The surface that this nanobody covers on muconolactone Delta-isomerase from Pseudomonas putida consists mainly of a β-strand, the start of the chain and one face of a nearby helix.

Target sequence: MLFHVKMTVKLPVDMDPAKATQLKADEKELAQRLQREGTWRHLWRIAGHYANYSVFDVSSVEACNDTLMQLPLFPYMDIEVDGLCRHPSSIHSDDR

Starting nanobody: EVQLVESGGGLVQPGGSLTLSCAASGSISSISLAAWYRQAPGKKRELVAGITSNDVTDYADSVKGRFTISRDNAKNSVYLQMNSLRAEDTAVYYCAVILRGSPGRFHWGQGTLVTVSS

This is the structural model for those sequences.
């Protein structure tokens, strides 16, 4: 199943800079691994914001939730989740 | 503070129906992702049904065609319509949600008991 996810990150202003650096590094490593595995199919920076639009390719709503909860930055994210289906005008066979 | 309250559980005969409700209260704007889980005695908690903010649904194979998840944004509520109940559906049912305006929390309800027995 495909899920469109908007993630907006808001770190506490008083967060230890070393902790923030480590969380961002761990997040990057996990995001890159999930992209190579095909789970995180698309990842786009929302220009001008500490936020992204993403498409996840997972087996279920539970798998989508479990994936989001693994993210090191999850505690600091406001998250929107939409399920996606194939558009009748789509031409790509993998738009599913 | 956000609180989830499940209701609608109880004792029902095999083949009967129940509607479970889960209402979110507090300073929230909407439900981003919601699910119903269940845990029978001696078993692992399992997903029953899930729903996204745009009403895309997913069901465990054991409940497909019998259960329907839905939501009402105006009431910040999630529902589980359970039809054709069987003894194996006996469990404590838990609502779990990700809410807009409450970052970093997958909120859990306290659970409501459903007993399917003659």
């Amino acid at each position: 199943m495909l899920f469109h996810v908007k993630m907006t990150v808001k770190l506490p202003v008083d967060m230890d800079p070393a902790k923030a650096t480590q969380l961002k590094a761990d997040e990057k490593e996990l995001a890159q691994r999930l992209q190579r595995e095909g789970t995180w199919r698309h990842l786009w920076r929302i220009a001008g914001h500490y936020a992204n639009y993403s498409v996840f390719d997972v087996s279920s709503v539970e798998a989508c939730n479990d994936t989001l909860m693994q993210l090191p930055l999850f505690p600091y994210m406001d998250i929107e989740v939409d399920g996606l289906c194939r558009h009748p005008s789509s031409i790509h066979s993998d738009d599913r | 503070e956000v609180q989830l309250v499940e209701s609608g559980g109880g004792l029902v005969q095999p083949g009967g129906s129940l509607t479970l409700s889960c209402a979110a209260s507090g300073s929230i704007s909407s439900i981003s992702l919601a699910a119903w889980y269940r845990q029978a005695p001696g078993k692992k908690r399992e997903l029953v049904a899930g729903i996204t903010s745009n009403d895309v649904t997913d069901y465990a194979d054991s409940v497909k065609g019998r259960f329907t998840i839905s939501r009402d944004n105006a009431k910040n509520s999630v529902y589980l319509q359970m039809n054709s109940l069987r003894a194996e559906d006996t469990a404590v049912y838990y609502c779990a949600v990700i809410l807009r305006g409450s970052p970093g929390r997958f909120h859990w309800g306290q659970g409501t008991l459903v007993t399917v027995s003659s």

The binder's three variable loops, CDR1 to CDR3, meet the target strand from Met77 to Gly83, and the binder also touches target Val61, Glu62, Asn65 and Met69 on the helix. Numbering is sequential along each chain, and residues belong to the binder unless marked as the target's. All structures and outcomes here are computed, with nothing measured experimentally. Each variant is made from, and compared with, the best design so far, called the parent sequence.

## Variant 1: Asn54 to Gly, Asp58 to Arg, Arg100 to Lys

Asn54 touches target Asp82 and Gly83, Asp58 lies against target Met1, Ser60 and Val61, and Arg100 forms salt bridges with target Asp78 and Glu80. When the three mutations are introduced, the predicted complex is far weaker, and the parent sequence stays. The binder can no longer be placed reliably, and this variant alone cannot show which mutation is responsible.

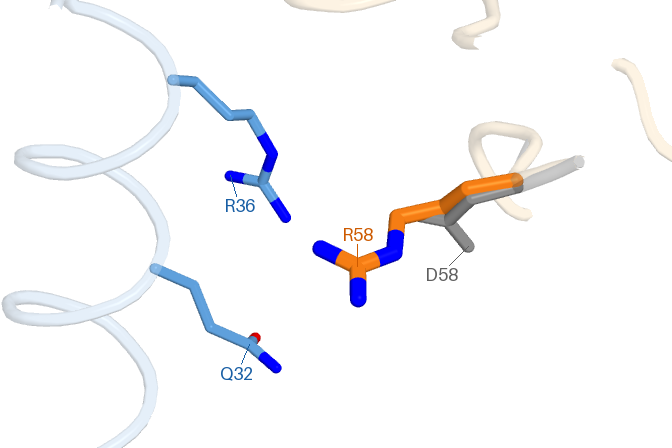
Asp58 to Arg, with the old binder overlaid on the new pose, showing the old side chain in gray, the new in orange, and target Gln32 and Arg36 in blue. The close-ups each come from a single predicted structure, whose polar contacts are dashed; some don't hold up in repeat predictions, and the text doesn't count them.

## Variant 2: Thr52 to Val

Thr52, in CDR2, rests against target Phe3, Val81 and Asp82 and hydrogen-bonds to the backbone of target Gly83. With valine, the binder is predicted to hold the target more firmly, and this becomes the parent sequence. Valine keeps the packing and adds target Val61, although its position loses the hydrogen bond and Ser53 loses one to target Asp82. A methyl group probably suits these largely nonpolar surroundings better than a hydroxyl.

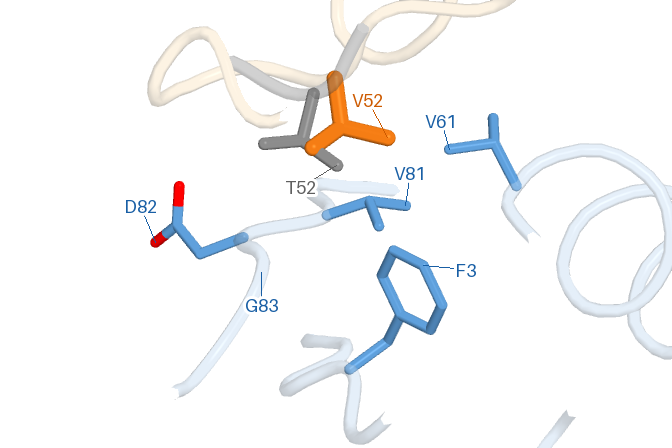
Thr52 to Val, with target Phe3, Val61, Val81, Asp82 and Gly83.

## Variant 3: Asn54 to Gly

Asn54, in CDR2, lies against target Asp82 and hydrogen-bonds to the backbone of target Gly83. Compared with the parent sequence, the computed effect on binding is strongly negative, so glycine is discarded. No dependable pose emerges, plausibly because the missing side chain helped anchor the loop.

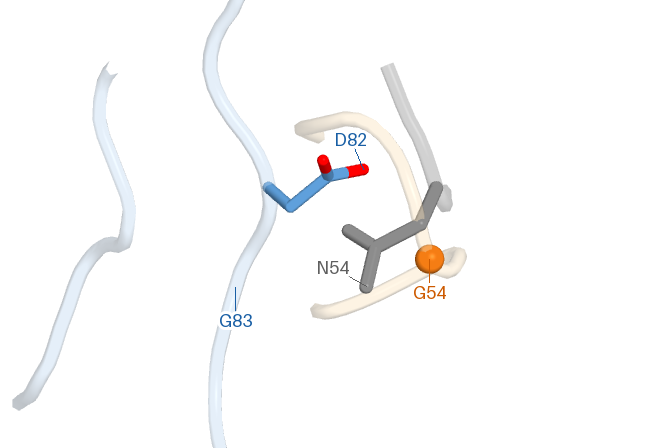
Asn54 to Gly, with target Asp82 and Gly83.

## Variant 4: Val52 to Thr, Ser53 to Gln, Asn54 to Ser

Val52 occupies the patch around target Phe3, Ser53 pairs with the backbone of target Val81, and Asn54 meets target Asp82 and Gly83. The predicted consequence for complex formation is a large loss, and none of the mutations is kept. The pose is uncertain, and their separate contributions cannot be read here.

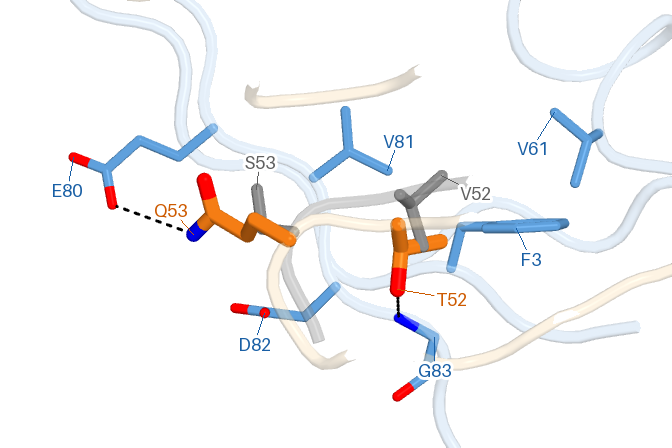
Val52 to Thr and Ser53 to Gln, with target Phe3, Val61 and Glu80 through Gly83.

## Variant 5: Val56 to Ile

Val56, in CDR2, rests on target Gly83. According to the prediction, isoleucine makes the binder about as good at holding the target, so valine stays. Isoleucine touches the same residue, suggesting that its extra carbon adds little. At target Phe74, Gly104 gains a backbone hydrogen bond while Ile98 loses its packing.

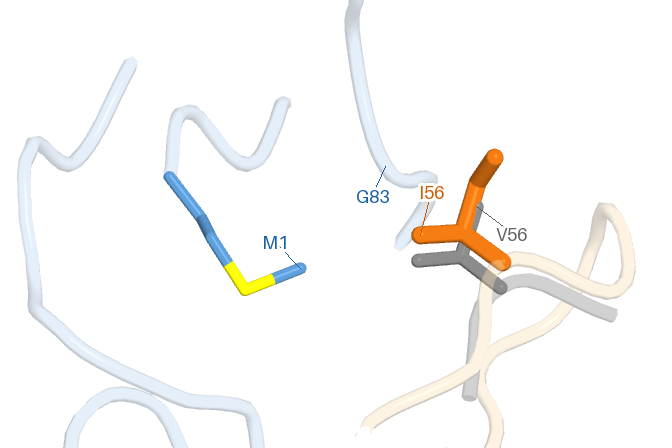
Val56 to Ile, with target Met1 and Gly83.

## Variant 6: Arg100 to Lys

Arg100, in CDR3, lies against target Asp78 and Glu80 and pairs with both charges. When lysine is introduced, the modelled complex is weaker, and arginine stays. Only the salt bridge to target Glu80 survives. Arginine's broad guanidinium group probably spans the two carboxylates better than lysine's compact amine.

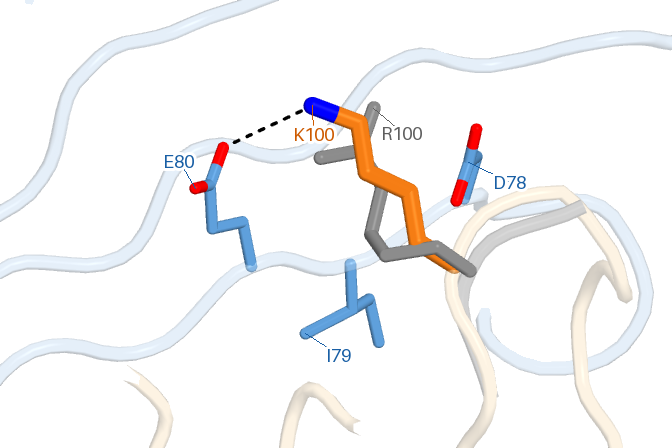
Arg100 to Lys, with target Asp78, Ile79 and Glu80.

## Variant 7: Val52 to Phe

Val52 sits among target Phe3, Val61, Val81 and Asp82. With phenylalanine, the binder is expected to hold the target far less firmly, and the mutation is dropped. No reliable pose is found; the ring is probably too large for this site.

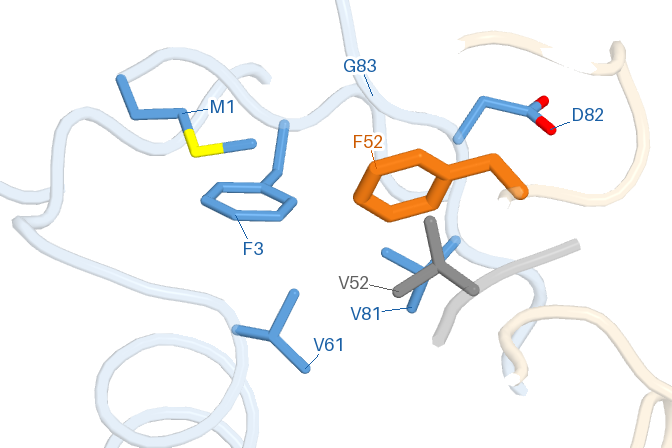
Val52 to Phe, with target Met1, Phe3, Val61 and Val81 through Gly83.

## Variant 8: Ser53 to Trp

Ser53, in CDR2, hydrogen-bonds to the backbone of target Val81. The computed outcome is strongly negative for binding, and the parent sequence stands. Tryptophan keeps the backbone pairing and touches target Glu80, but loses serine's additional hydrogen bond. Despite some gains elsewhere, Asp58 loses contact with target Val61 and Arg100 its packing against target Asp78, suggesting that the bulky ring shifts the interface.

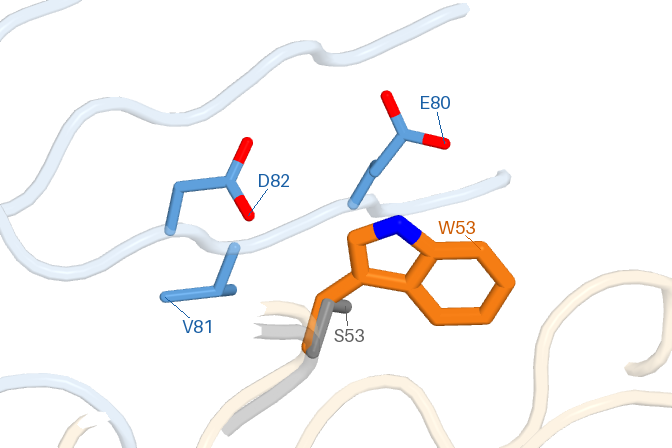
Ser53 to Trp, with target Glu80, Val81 and Asp82.

## Variant 9: Val52 to Trp

Val52 contacts the nonpolar cluster of target Phe3, Val61 and Val81, plus target Asp82. For complex formation, tryptophan brings a large predicted loss, so valine remains. The binder again has no trustworthy placement, consistent with a size limit here.

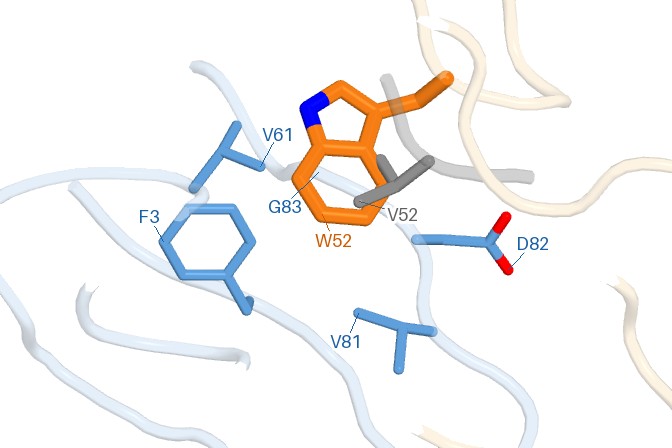
Val52 to Trp, with target Phe3, Val61 and Val81 through Gly83.

## Variant 10: Arg100 to Val

Arg100 bridges target Asp78 and Glu80. According to the prediction, valine makes the binder worse at holding the target, and it is not kept. It only grazes target Asp78, Ile79 and Glu80. New hydrogen bonds from Ser32 and Gly104 to the target backbone apparently cannot replace the salt bridges.

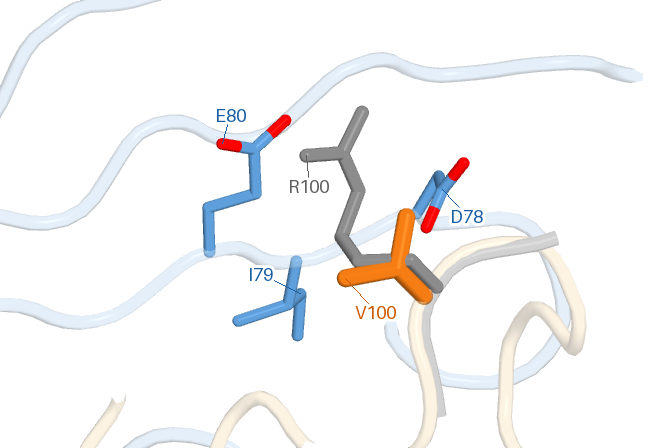
Arg100 to Val, with target Asp78, Ile79 and Glu80.

## Variant 11: Asn54 to Ser

Asn54 touches target Asp82 and bonds to the backbone of target Gly83. When serine is introduced, the predicted complex is far weaker, and asparagine stays. The pose is unreliable, as with glycine. Serine is polar but may be too short to stand in for the amide.

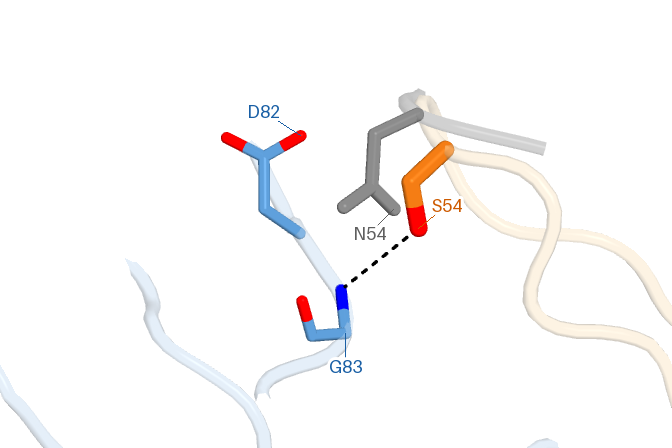
Asn54 to Ser, with target Asp82 and Gly83.

## Variant 12: Arg100 to Thr

Arg100 offers a positive charge to target Asp78 and Glu80. With threonine, the modelled binder holds the target less firmly, so the parent sequence is unchanged. Threonine rests against target Glu80 but forms neither salt bridge. Other contacts shift too, but lost charge pairing is the likely cause common to all three replacements.

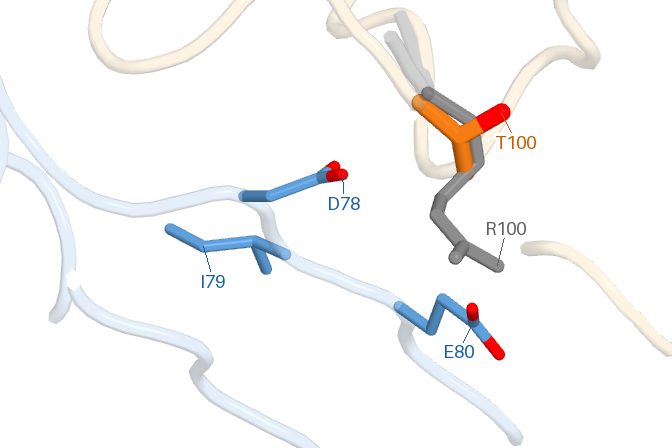
Arg100 to Thr, with target Asp78, Ile79 and Glu80.

## Variant 13: Ile98 to Val

Ile98, in CDR3, leans on target Phe74. Against the parent sequence, computed binding is essentially flat, and isoleucine stays. Valine merely brushes target Asn65, and Asp58 loses its hydrogen bond to target Val61. The lost contacts seem to contribute little.

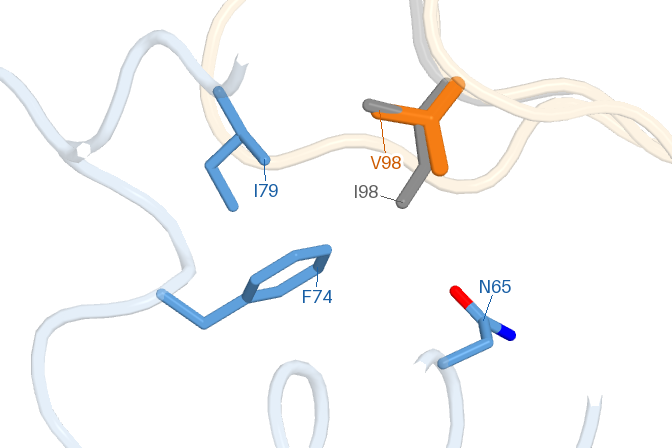
Ile98 to Val, with target Asn65, Phe74 and Ile79.

## Variant 14: Ser102 to Thr, Arg105 to Gln, Phe106 to Leu

In CDR3, Ser102 has no lasting target contact, Arg105 grazes target Phe74, and Phe106 lies on target Asn65 and Met69. The predicted consequence for complex formation is a gain, and all three mutations enter the parent sequence. Thr102 lightly touches target Met77 and Asp78, Gln105 and Leu106 keep their predecessors' contacts, and Ser32 gains a hydrogen bond to the backbone of target Val81. The loop may fit better, but no single mutation can be credited.

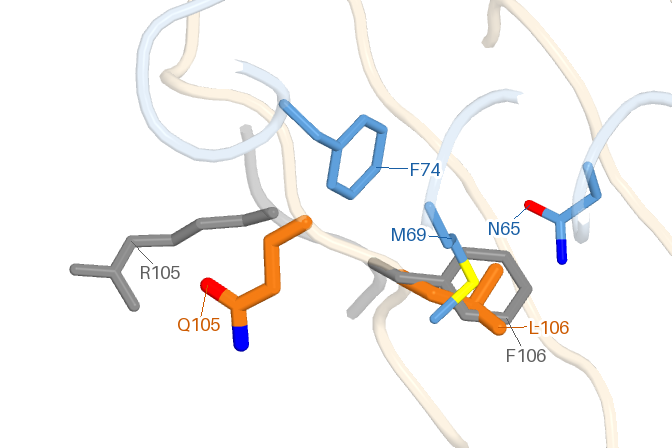
Phe106 to Leu and Arg105 to Gln, with target Asn65, Met69 and Phe74.

## Variant 15: Val56 to Ile

In the new parent sequence, Val56 still rests on target Gly83. Isoleucine is predicted to leave the binder's hold about the same, and valine stays. The contact persists and Asn54 also packs against target Gly83, perhaps offset as Asp58 loses its hydrogen bond to target Val61 and Leu106 its packing against target Asn65.

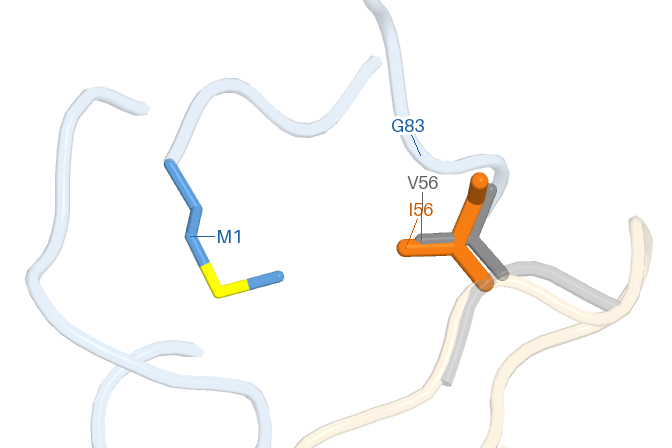
Val56 to Ile, with target Met1 and Gly83.

## Variant 16: Asp55 to Gly

Asp55, in CDR2, makes no persistent contact with the target. When glycine is introduced, the predicted complex is slightly tighter, and the mutation is kept. Glycine makes no persistent contact either, while Arg100 shifts its packing from target Asp78 to target Ile79. The contacts do not explain the small gain.

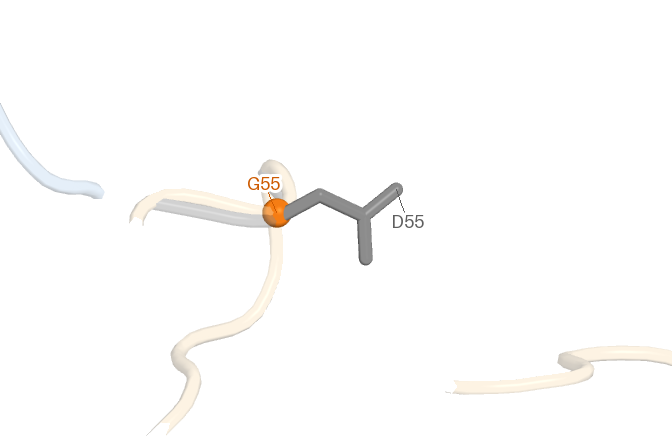
Asp55 to Gly, with no target residue close enough to draw.

## The resulting design

The best design carries Thr52 to Val, Asp55 to Gly, Ser102 to Thr, Arg105 to Gln and Phe106 to Leu. It is predicted to bind far better than the starting nanobody, with moderate confidence in the modelled interface.

Final sequence: EVQLVESGGGLVQPGGSLTLSCAASGSISSISLAAWYRQAPGKKRELVAGIVSNGVTDYADSVKGRFTISRDNAKNSVYLQMNSLRAEDTAVYYCAVILRGTPGQLHWGQGTLVTVSS

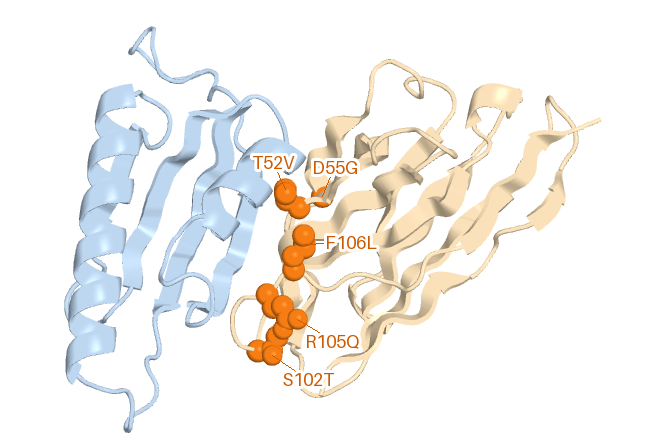
The final complex, with the target pale blue, the binder pale orange and side chains that differ from the start as orange spheres.

The predictions favor a binder that follows the target strand, with Ser32, Ser53, Asn54 and Gly104 hydrogen-bonding to its backbone, while Leu33, Tyr37, Leu47, Asp58 and Leu106 cover the helix. They favor a small nonpolar valine at position 52, serine over tryptophan at 53, asparagine at 54, and arginine at 100 to reach both target Asp78 and Glu80. Thr102, Gln105 and Leu106 are favored as a group and Gly55 slightly, while valine and isoleucine are about equivalent at 56 and 98. The changes they disfavor are large aromatic rings at 52 or 53, a shortened side chain at 54, and lysine or a small neutral residue at 100.